Mutating a nanobody against the sulfur carrier protein ThiS

The nanobody covered a patch of strands and loops on the bacterial sulfur carrier protein ThiS, along with its glycine-rich C-terminal tail. The patch mixed exposed hydrophobic side chains with polar and charged ones. All structures here were modelled, and every gain, loss or lack of change was estimated by computation, not measured.

Target sequence: MTIKVNGKDILIEKAVTVKELLEIQKVEMPDYVTVQINDEILDKGDFETLTVKEGDVVEFLYFMGGGAL

Starting nanobody: QVQLQESGGGLVQAGGSLRLSCATSTHTLSKYVMAWFRQAPGKEREFVAVLILANGLSDYANSVKNRFTISRDNAKNTVYLQMNSLKPEDTAVYYCAAKRTIRGAYLPESYDNWGQGTQVTVSS

Backbone model:
């Protein structure tokens, strides 16, 4: 299946949870990441149970610190 | 659309503390990014603090870091701004705002849900 992660198309062989996707993508500082799927912020409690689907648009986002954008 | 109502503003001496409240009309507060902005006379609305309810992450303007704390009450659908070590420069109308995505979280123009504001005046 194909999903989009931070604007880049990613091919994965099977459905994975959001937690597994964070590991596959080697996301740094996962305690500080905000996950959006299809423009909705994902509750942290759902990372272990929600699986990504074909065509999902996933964003891993961080605050930049100090209010700078 | 979510409705927002600020309260807790007032007059305080420099070095004092206030806690602002932002009551919300939603049962799904966890879907929101909530922020505080402020506007001093003759100035543009500026970022103060932001909280992502889904994960509890927050950030602050450098001018208020380590003095202000944004938080929530899980039972009351309410977001707070605890303001400690207040300075005359903190004098402004304080607004709470809400949006559903993190992009533009520091930018007032990115928010389309606003409270009416509450006045904070810090005397020297």
């Amino acid at each position: 299946m194909t999903i989009k992660v931070n604007g880049k198309d990613i091919l994965i062989e099977k459905a994975v949870t959001v937690k597994e996707l964070l590991e596959i993508q080697k996301v740094e500082m996962p305690d500080y990441v905000t996950v959006q799927i299809n423009d909705e912020i994902l509750d942290k409690g759902d990372f272990e149970t929600l699986t990504v689907k074909e065509g999902d648009v996933v964003e891993f986002l961080y605050f930049m610190g100090g209010g700078a954008l | 659309q979510v409705q927002l109502q600020e309260s807790g503003g007032g007059l305080v001496q420099a070095g004092g503390s206030l806690r602002l409240s932002c009551a919300t009309s939603t049962h799904t507060l966890s879907k929101y990014v909530m922020a505080w902005f402020r506007q001093a006379p003759g100035k543009e609305r500026e970022f103060v603090a932001v909280l992502i309810l889904a994960n509890g992450l927050s950030d602050y303007a450098n001018s208020v870091k380590n003095r202000f704390t944004i938080s929530r009450d899980n039972a009351k659908n309410t977001v707070y701004l605890q303001m400690n070590s207040l300075k005359p420069e903190d004098t402004a109308v304080y607004y709470c705002a809400a949006k559903r995505t993190i992009r533009g979280a520091y930018l007032p123009e990115s928010y389309d849900n606003w409270g009416q504001g509450t006045q904070v005046t810090v005397s020297s």

Residues are numbered sequentially along each chain, not by an antibody scheme. At the start, the binder's CDR2 lay against target Tyr32, Thr34, Ile41, Lys44 and Phe63. CDR3 reached target Thr34, Gln36, Glu59, Leu61 and Phe63, and both loops joined the framework in contacting the tail. Each mutant was made from, and compared with, the best design up to that point, called the working design.

Mutant 1. The binder's Ile102, in CDR3, was changed to Leu. It had packed against target Thr34, Leu61 and Phe63, with a backbone hydrogen bond to Gln36. Predicted affinity rose, and this became the working design. Leucine kept those contacts, while binder Arg100 gained a salt bridge to target Glu40 and binder Thr101 met target Asp39. Moving the side chain's branch away from the backbone may have let the loop settle closer.

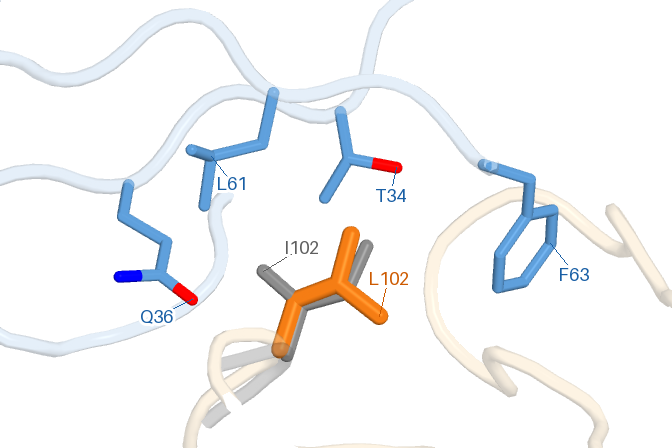
Ile102 to Leu beside target Thr34, Gln36, Leu61 and Phe63, with the old side chain gray, the new one orange and the target blue. In every panel, a dashed line is a polar contact in that particular model; the text goes by what most predictions agree on, which may be fewer bonds.

Mutant 2. In CDR2, Asn55 went to Tyr and Asp59 to Asn. Asn55 had hydrogen-bonded to target Thr34 and touched Lys44, while Asp59 rested on target Phe63. Computed binding went down. Asn59 stayed on Phe63, and the tyrosine spread across target Val33, Thr34, Ile41, Asp43, Lys44 and Phe47, bonding to the backbone of Val35 and Leu42. However, the Thr34 hydrogen bond disappeared, as did binder Ala54's backbone bond to target Lys44. The ring may have displaced the loop, though neither mutation was tested alone.

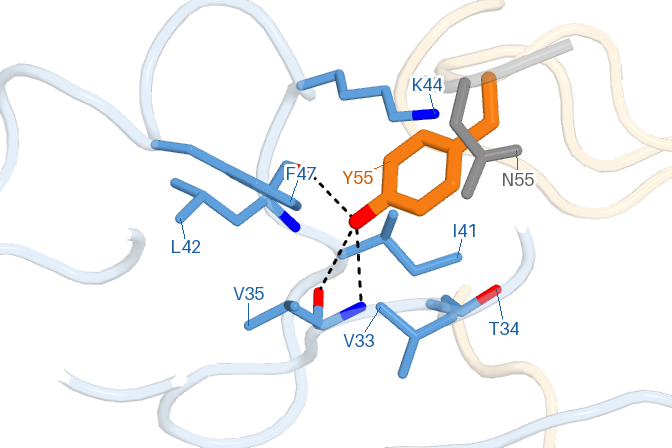
Asn55 to Tyr among target Val33, Thr34, Ile41, Lys44 and Phe47.

Mutant 3. Leu57 to Asp was paired with Asp59 to Tyr, at CDR2 positions that had touched target Tyr32 and Phe63, respectively. Predicted binding was much weaker, and the binder shifted. Asp57 formed a salt bridge with target Lys44, and both new residues hydrogen-bonded to target Thr34. Tyr59 also lay against target Leu61, Tyr62 and Phe63, but binder Val50 and Ile52 came off Phe63. The new contacts apparently could not make up for the original packing.

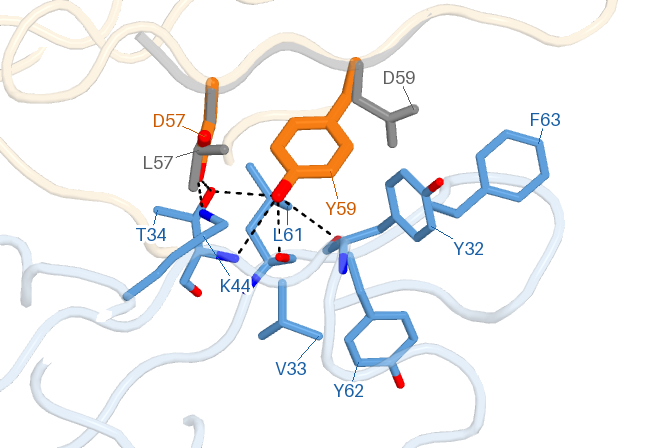
Leu57 to Asp and Asp59 to Tyr near target Tyr32, Thr34, Lys44 and Phe63, with the old binder laid onto the new pose.

Mutant 4. Ile52 became Thr and Leu102 became Ser. Both had packed on target Thr34 and Phe63, with Ile52 also reaching Ile41 and Leu102 reaching Leu61. Predicted affinity fell sharply, and the complex could not be modelled reliably. Two smaller, polar side chains probably covered this hydrophobic surface poorly.

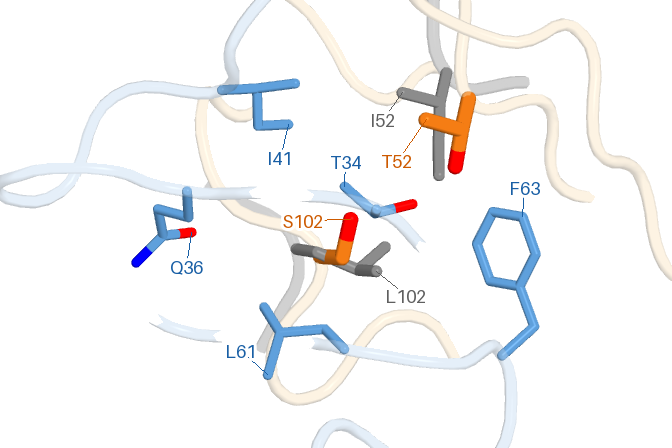
Ile52 to Thr and Leu102 to Ser, with target Thr34, Ile41, Leu61 and Phe63.

Mutant 5. Asn55, the binder's hydrogen-bond partner for target Thr34 and a neighbor of Lys44, was replaced by Trp. Computed binding went far down, with no dependable placement of the binder. The bulky indole probably could not reproduce asparagine's compact polar contact.

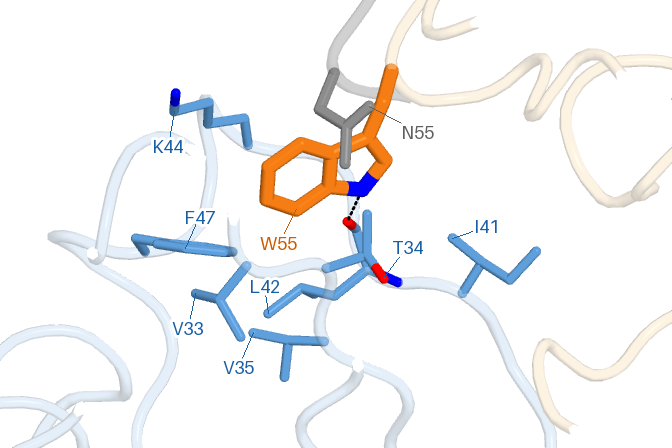
Asn55 to Trp near target Val33, Thr34, Ile41 and Lys44.

Mutant 6. Ile52 to Met came with Ser58 to Lys, both in CDR2. Ile52 had sat against target Thr34, Ile41 and Phe63, whereas Ser58 only grazed Phe63. Predicted binding was far weaker, and the pose was uncertain. Flexible methionine may have fitted less well than a branched side chain, but the added lysine could also have been responsible.

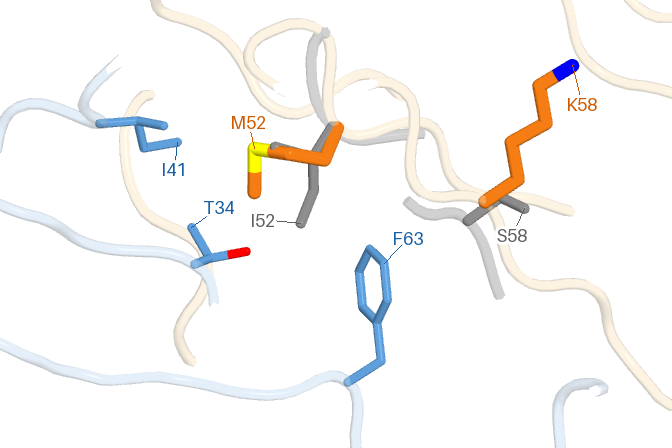
Ile52 to Met and Ser58 to Lys, with target Thr34, Ile41 and Phe63.

Mutant 7. Ser58, at the fringe of target Phe63, was changed to Thr. Predicted affinity stayed about the same, and the mutation was not kept. Threonine touched Phe63 just as lightly, so its extra methyl group seemed to have little to work with.

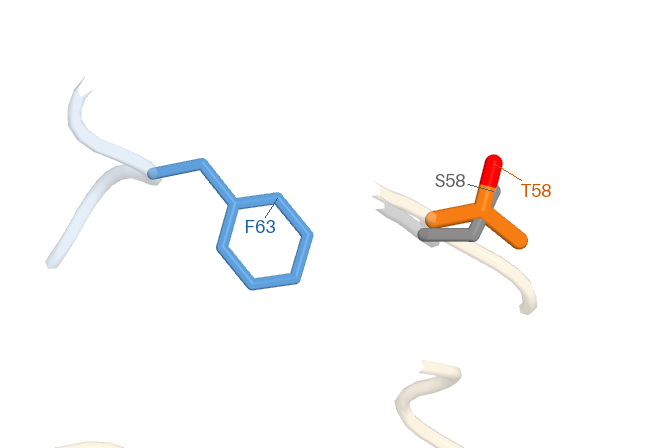
Ser58 to Thr beside target Phe63.

Mutant 8. Ile52 to Val shortened the side chain lying on target Thr34, Ile41 and Phe63. Computed binding held level, and the working design retained Ile. Valine lost Thr34 but still met the other two, suggesting that a branched hydrophobic group on Ile41 and Phe63 was sufficient.

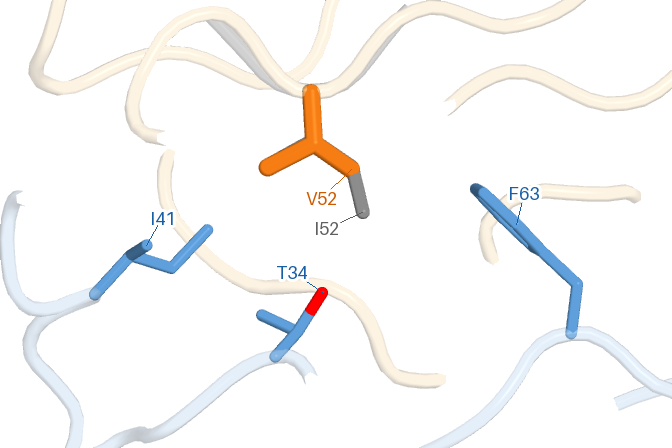
Ile52 to Val against target Thr34, Ile41 and Phe63.

Mutant 9. Ile52 went to Leu and, in CDR3, Tyr106 to Phe. Ile52 had contacted target Thr34, Ile41 and Phe63, while Tyr106 lay on target Gly67 and hydrogen-bonded to the Met64 backbone. Predicted affinity fell steeply, and no trustworthy pose emerged. The pair altered the branching at 52 and removed the hydroxyl at 106, and their effects could not be separated.

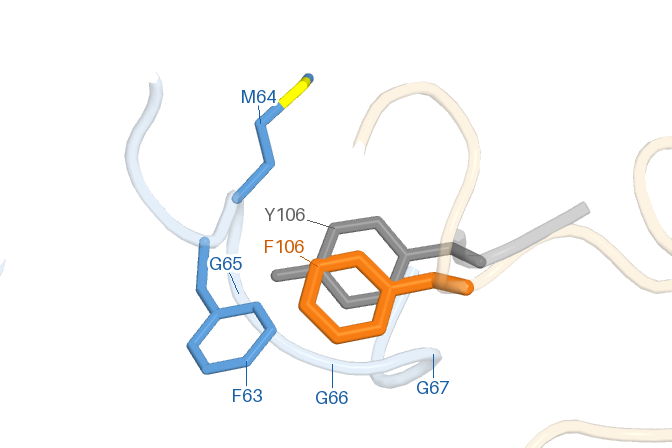
Tyr106 to Phe beside target Phe63 through Gly67.

Mutant 10. Leu57, on target Tyr32, became Tyr, and Asp59, on target Phe63, became Gln. Computed binding went down by a wide margin. Two larger side chains may have crowded CDR2 against the target, but the model was too uncertain to show it.

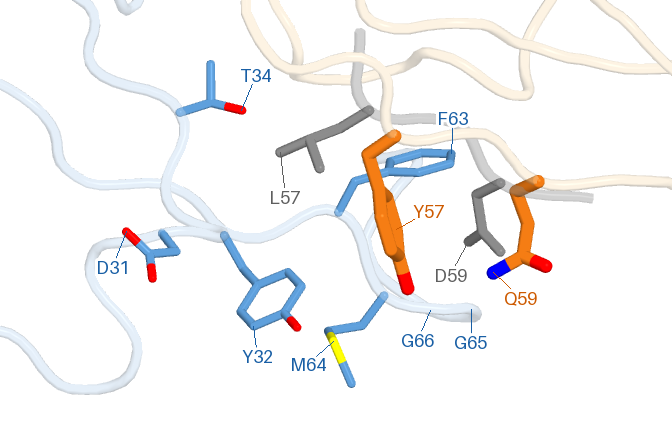
Leu57 to Tyr and Asp59 to Gln near target Tyr32, Phe63, Gly65 and Gly66.

Mutant 11. Ala54 to Arg was combined with Leu57 to Thr. Ala54 had made a backbone-to-backbone hydrogen bond with target Lys44, and Leu57 had touched target Tyr32. Predicted binding was much weaker. Arg54 lay along target Ile41, Leu42 and Asp43 without that bond, and Thr57 met Phe63 in place of Tyr32. Binder Asn55 also left target Lys44, and binder Arg100 lost its salt bridge, suggesting a disturbance beyond the mutated sites.

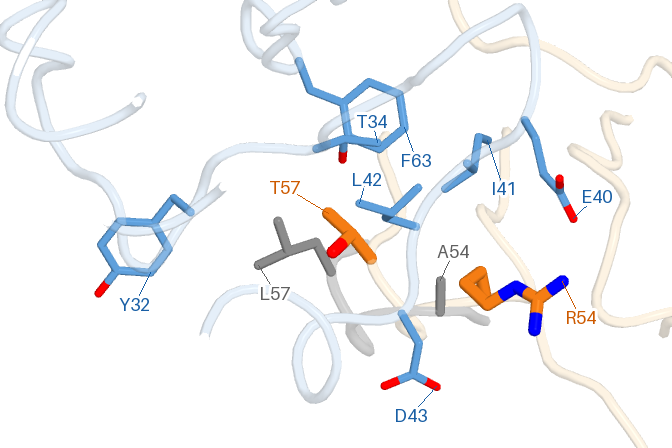
Ala54 to Arg and Leu57 to Thr, with target Tyr32, Ile41, Leu42, Asp43 and Phe63.

Mutant 12. Val50 in CDR2 became Leu, and Thr101 in CDR3 became Ser. Val50 had packed on target Phe63, and Thr101 on target Gln36 and Asp39. Predicted affinity fell a long way. Leu50 still met Phe63 and Ser101 hydrogen-bonded to Asp39, but binder Ile52 lost target Thr34 and Ile41, and binder Ala54 lost target Lys44. Despite new hydrogen bonds elsewhere, the larger leucine may have wedged CDR2 out of place.

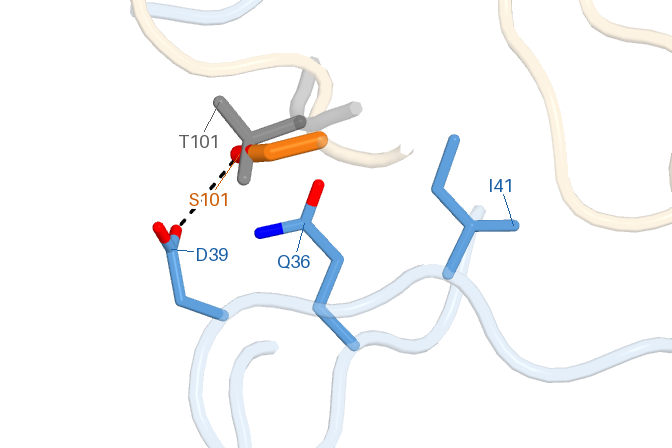
Thr101 to Ser beside target Gln36, Asp39 and Ile41.

Mutant 13. Leu102, packed against target Thr34, Leu61 and Phe63, was changed to Tyr. Computed binding went down. Tyrosine kept Leu61, Phe63 and the backbone bond to target Gln36, and added a hydrogen bond to the target's Tyr62 backbone. It lost Thr34, however, and binder Arg100's salt bridge broke. Satisfying the hydroxyl may have drawn the ring into a poorer position.

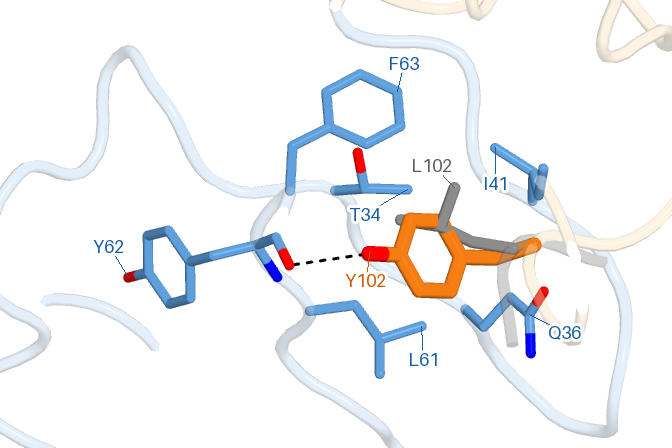
Leu102 to Tyr among target Thr34, Gln36, Leu61, Tyr62 and Phe63.

Mutant 14. Arg100 went to Lys and Leu102 to Phe. Arg100 had formed a salt bridge with target Glu40, and Leu102 had covered target Thr34, Leu61 and Phe63. Predicted binding was stronger, and both mutations entered the working design. Phe102 kept leucine's contacts and added target Tyr62, while binder Leu57 and Tyr106 now reached target Phe63. Lys100 merely brushed target Ile41, and binder Thr101 left target Gln36 and Asp39. Fuller nonpolar packing plausibly outweighed those losses, although neither mutation was isolated.

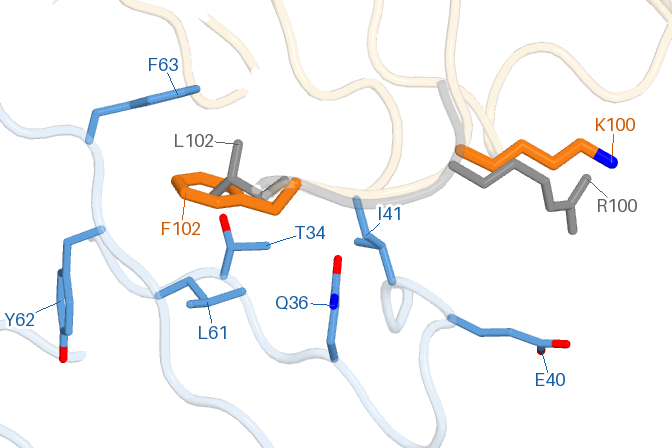
Arg100 to Lys and Leu102 to Phe, with target Thr34, Glu40, Leu61, Tyr62 and Phe63.

Mutant 15. Asn55, still hydrogen-bonded to target Thr34, was replaced by Lys. Predicted affinity fell sharply, and the binder's position was unresolved. A long, charged side chain probably could not mimic the short amide, and the nearby target Lys44 may have repelled it.

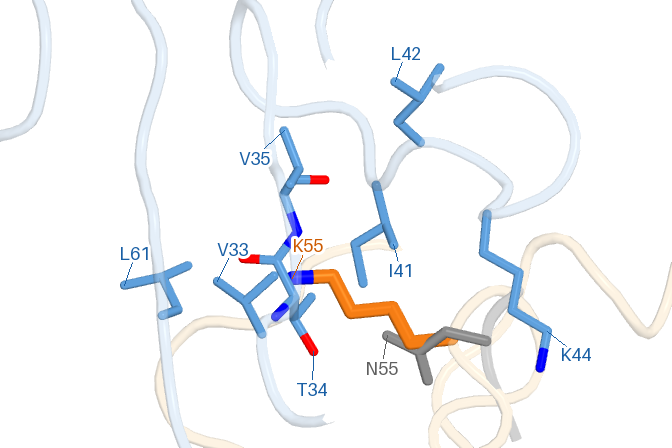
Asn55 to Lys near target Val33, Thr34 and Lys44, with the mutant laid onto the earlier design's pose.

Mutant 16. Val50 to Gly removed a side chain that had rested on target Phe63. Computed binding went down. Glycine scarcely reached the ring, and although binder Tyr106 gained packing on target Met64, the likely cost was a gap beside Phe63.

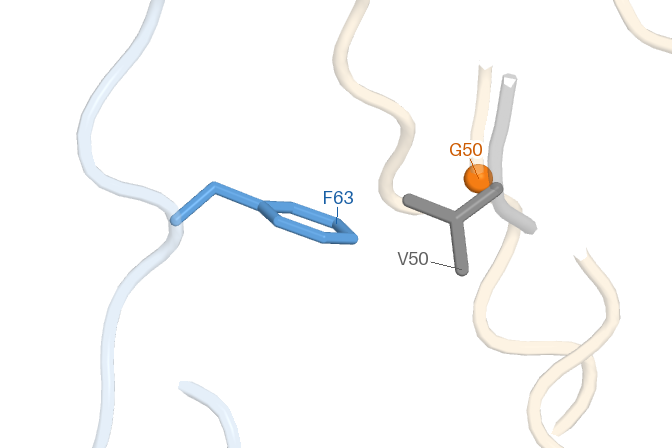
Val50 to Gly beside target Phe63.

Mutant 17. Leu57 became Asn and Tyr106 became Gly. Leu57 had touched target Tyr32 and Phe63. Tyr106 had spanned target Phe63 and Gly67 through Leu69, bonding to the Met64 backbone. Predicted binding was weaker. Asn57 kept both contacts and hydrogen-bonded to the backbone of target Tyr32 and Val33, but Gly106 barely reached Gly67. Lost cover on the tail, a more flexible CDR3 or the polar residue at 57 could each have contributed.

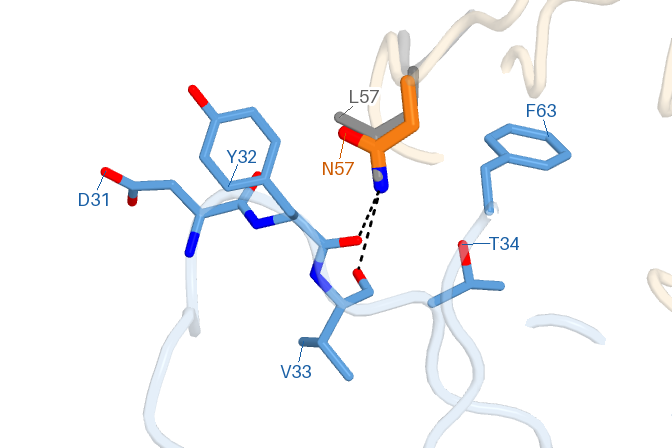
Leu57 to Asn near target Tyr32, Val33 and Phe63.

Mutant 18. Asp59 to His accompanied Tyr106 to Asp. Asp59 had packed on target Phe63 and Gly65 and bonded to the backbone of Gly65 and Gly66, while Tyr106 had lain along Phe63 and the tail. Predicted affinity was essentially unchanged, so neither mutation was kept. His59 retained only Phe63, and Asp106 only Gly67. Binder Phe102 gained target Ala68, and binder Arg103 bonded to the target's Leu69 backbone, so the tail may simply have found other partners.

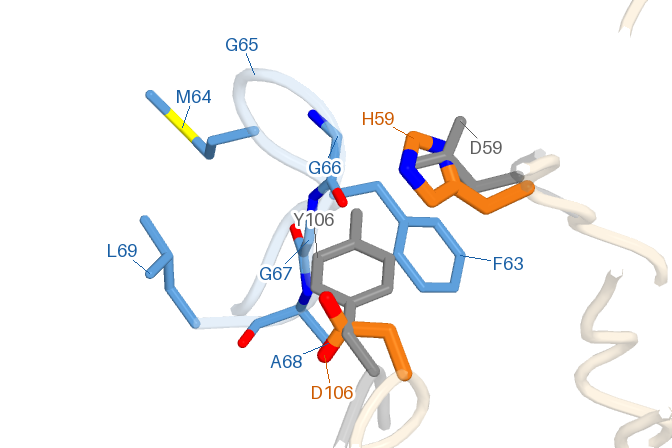
Asp59 to His and Tyr106 to Asp along target Phe63 through Leu69.

Mutant 19. Asn55, with its hydrogen bond to target Thr34, was changed to Thr. Computed binding went down. Threonine only skimmed target Val33, Thr34, Leu42 and Lys44, and binder Leu57 came off target Phe63. Though small and polar, it was apparently too short to make asparagine's bond.

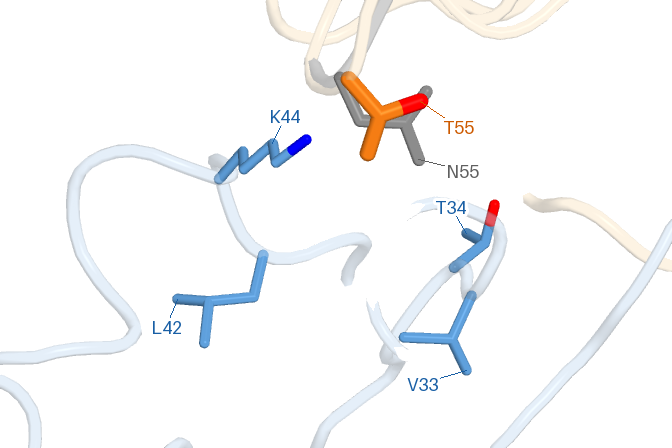
Asn55 to Thr near target Val33, Thr34, Leu42 and Lys44.

The best design was mutant 14, which differed from the start by Arg100 to Lys and Ile102 to Phe. Its predicted binding was far stronger than the starting nanobody's, and its interface was modelled with confidence.

Final nanobody: QVQLQESGGGLVQAGGSLRLSCATSTHTLSKYVMAWFRQAPGKEREFVAVLILANGLSDYANSVKNRFTISRDNAKNTVYLQMNSLKPEDTAVYYCAAKKTFRGAYLPESYDNWGQGTQVTVSS

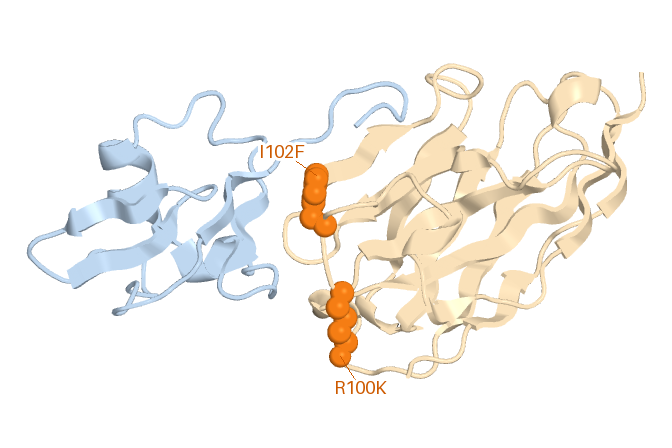
The final complex, with the target pale blue, the binder pale orange and side chains differing from the start as orange spheres.

Overall, the predictions favored close nonpolar packing around target Phe63 and its neighbors Thr34, Ile41 and Leu61. At binder position 102 they favored Leu over Ile, and most of all Phe paired with Lys100, whereas Tyr did worse than Leu. Binder positions 50 and 52 suited compact, branched side chains: Val at 50 and Ile or Val at 52. Position 55 favored Asn, hydrogen-bonded to target Thr34, over every replacement tried. Every mutant that replaced binder Leu57 or lost binder Ala54's backbone bond to target Lys44 did worse, though all carried two mutations.

The tail seemed more adaptable, since binder Asp59 and Tyr106 could be exchanged together for His and Asp at little predicted cost. The salt bridge to target Glu40 was dispensable, while the one from binder Arg103 to target Glu59 remained but was never tested by mutation. The predictions argued against bulkier residues in CDR2, against small polar ones on the hydrophobic patch, and against adding hydrogen bonds at the expense of the packing around Phe63.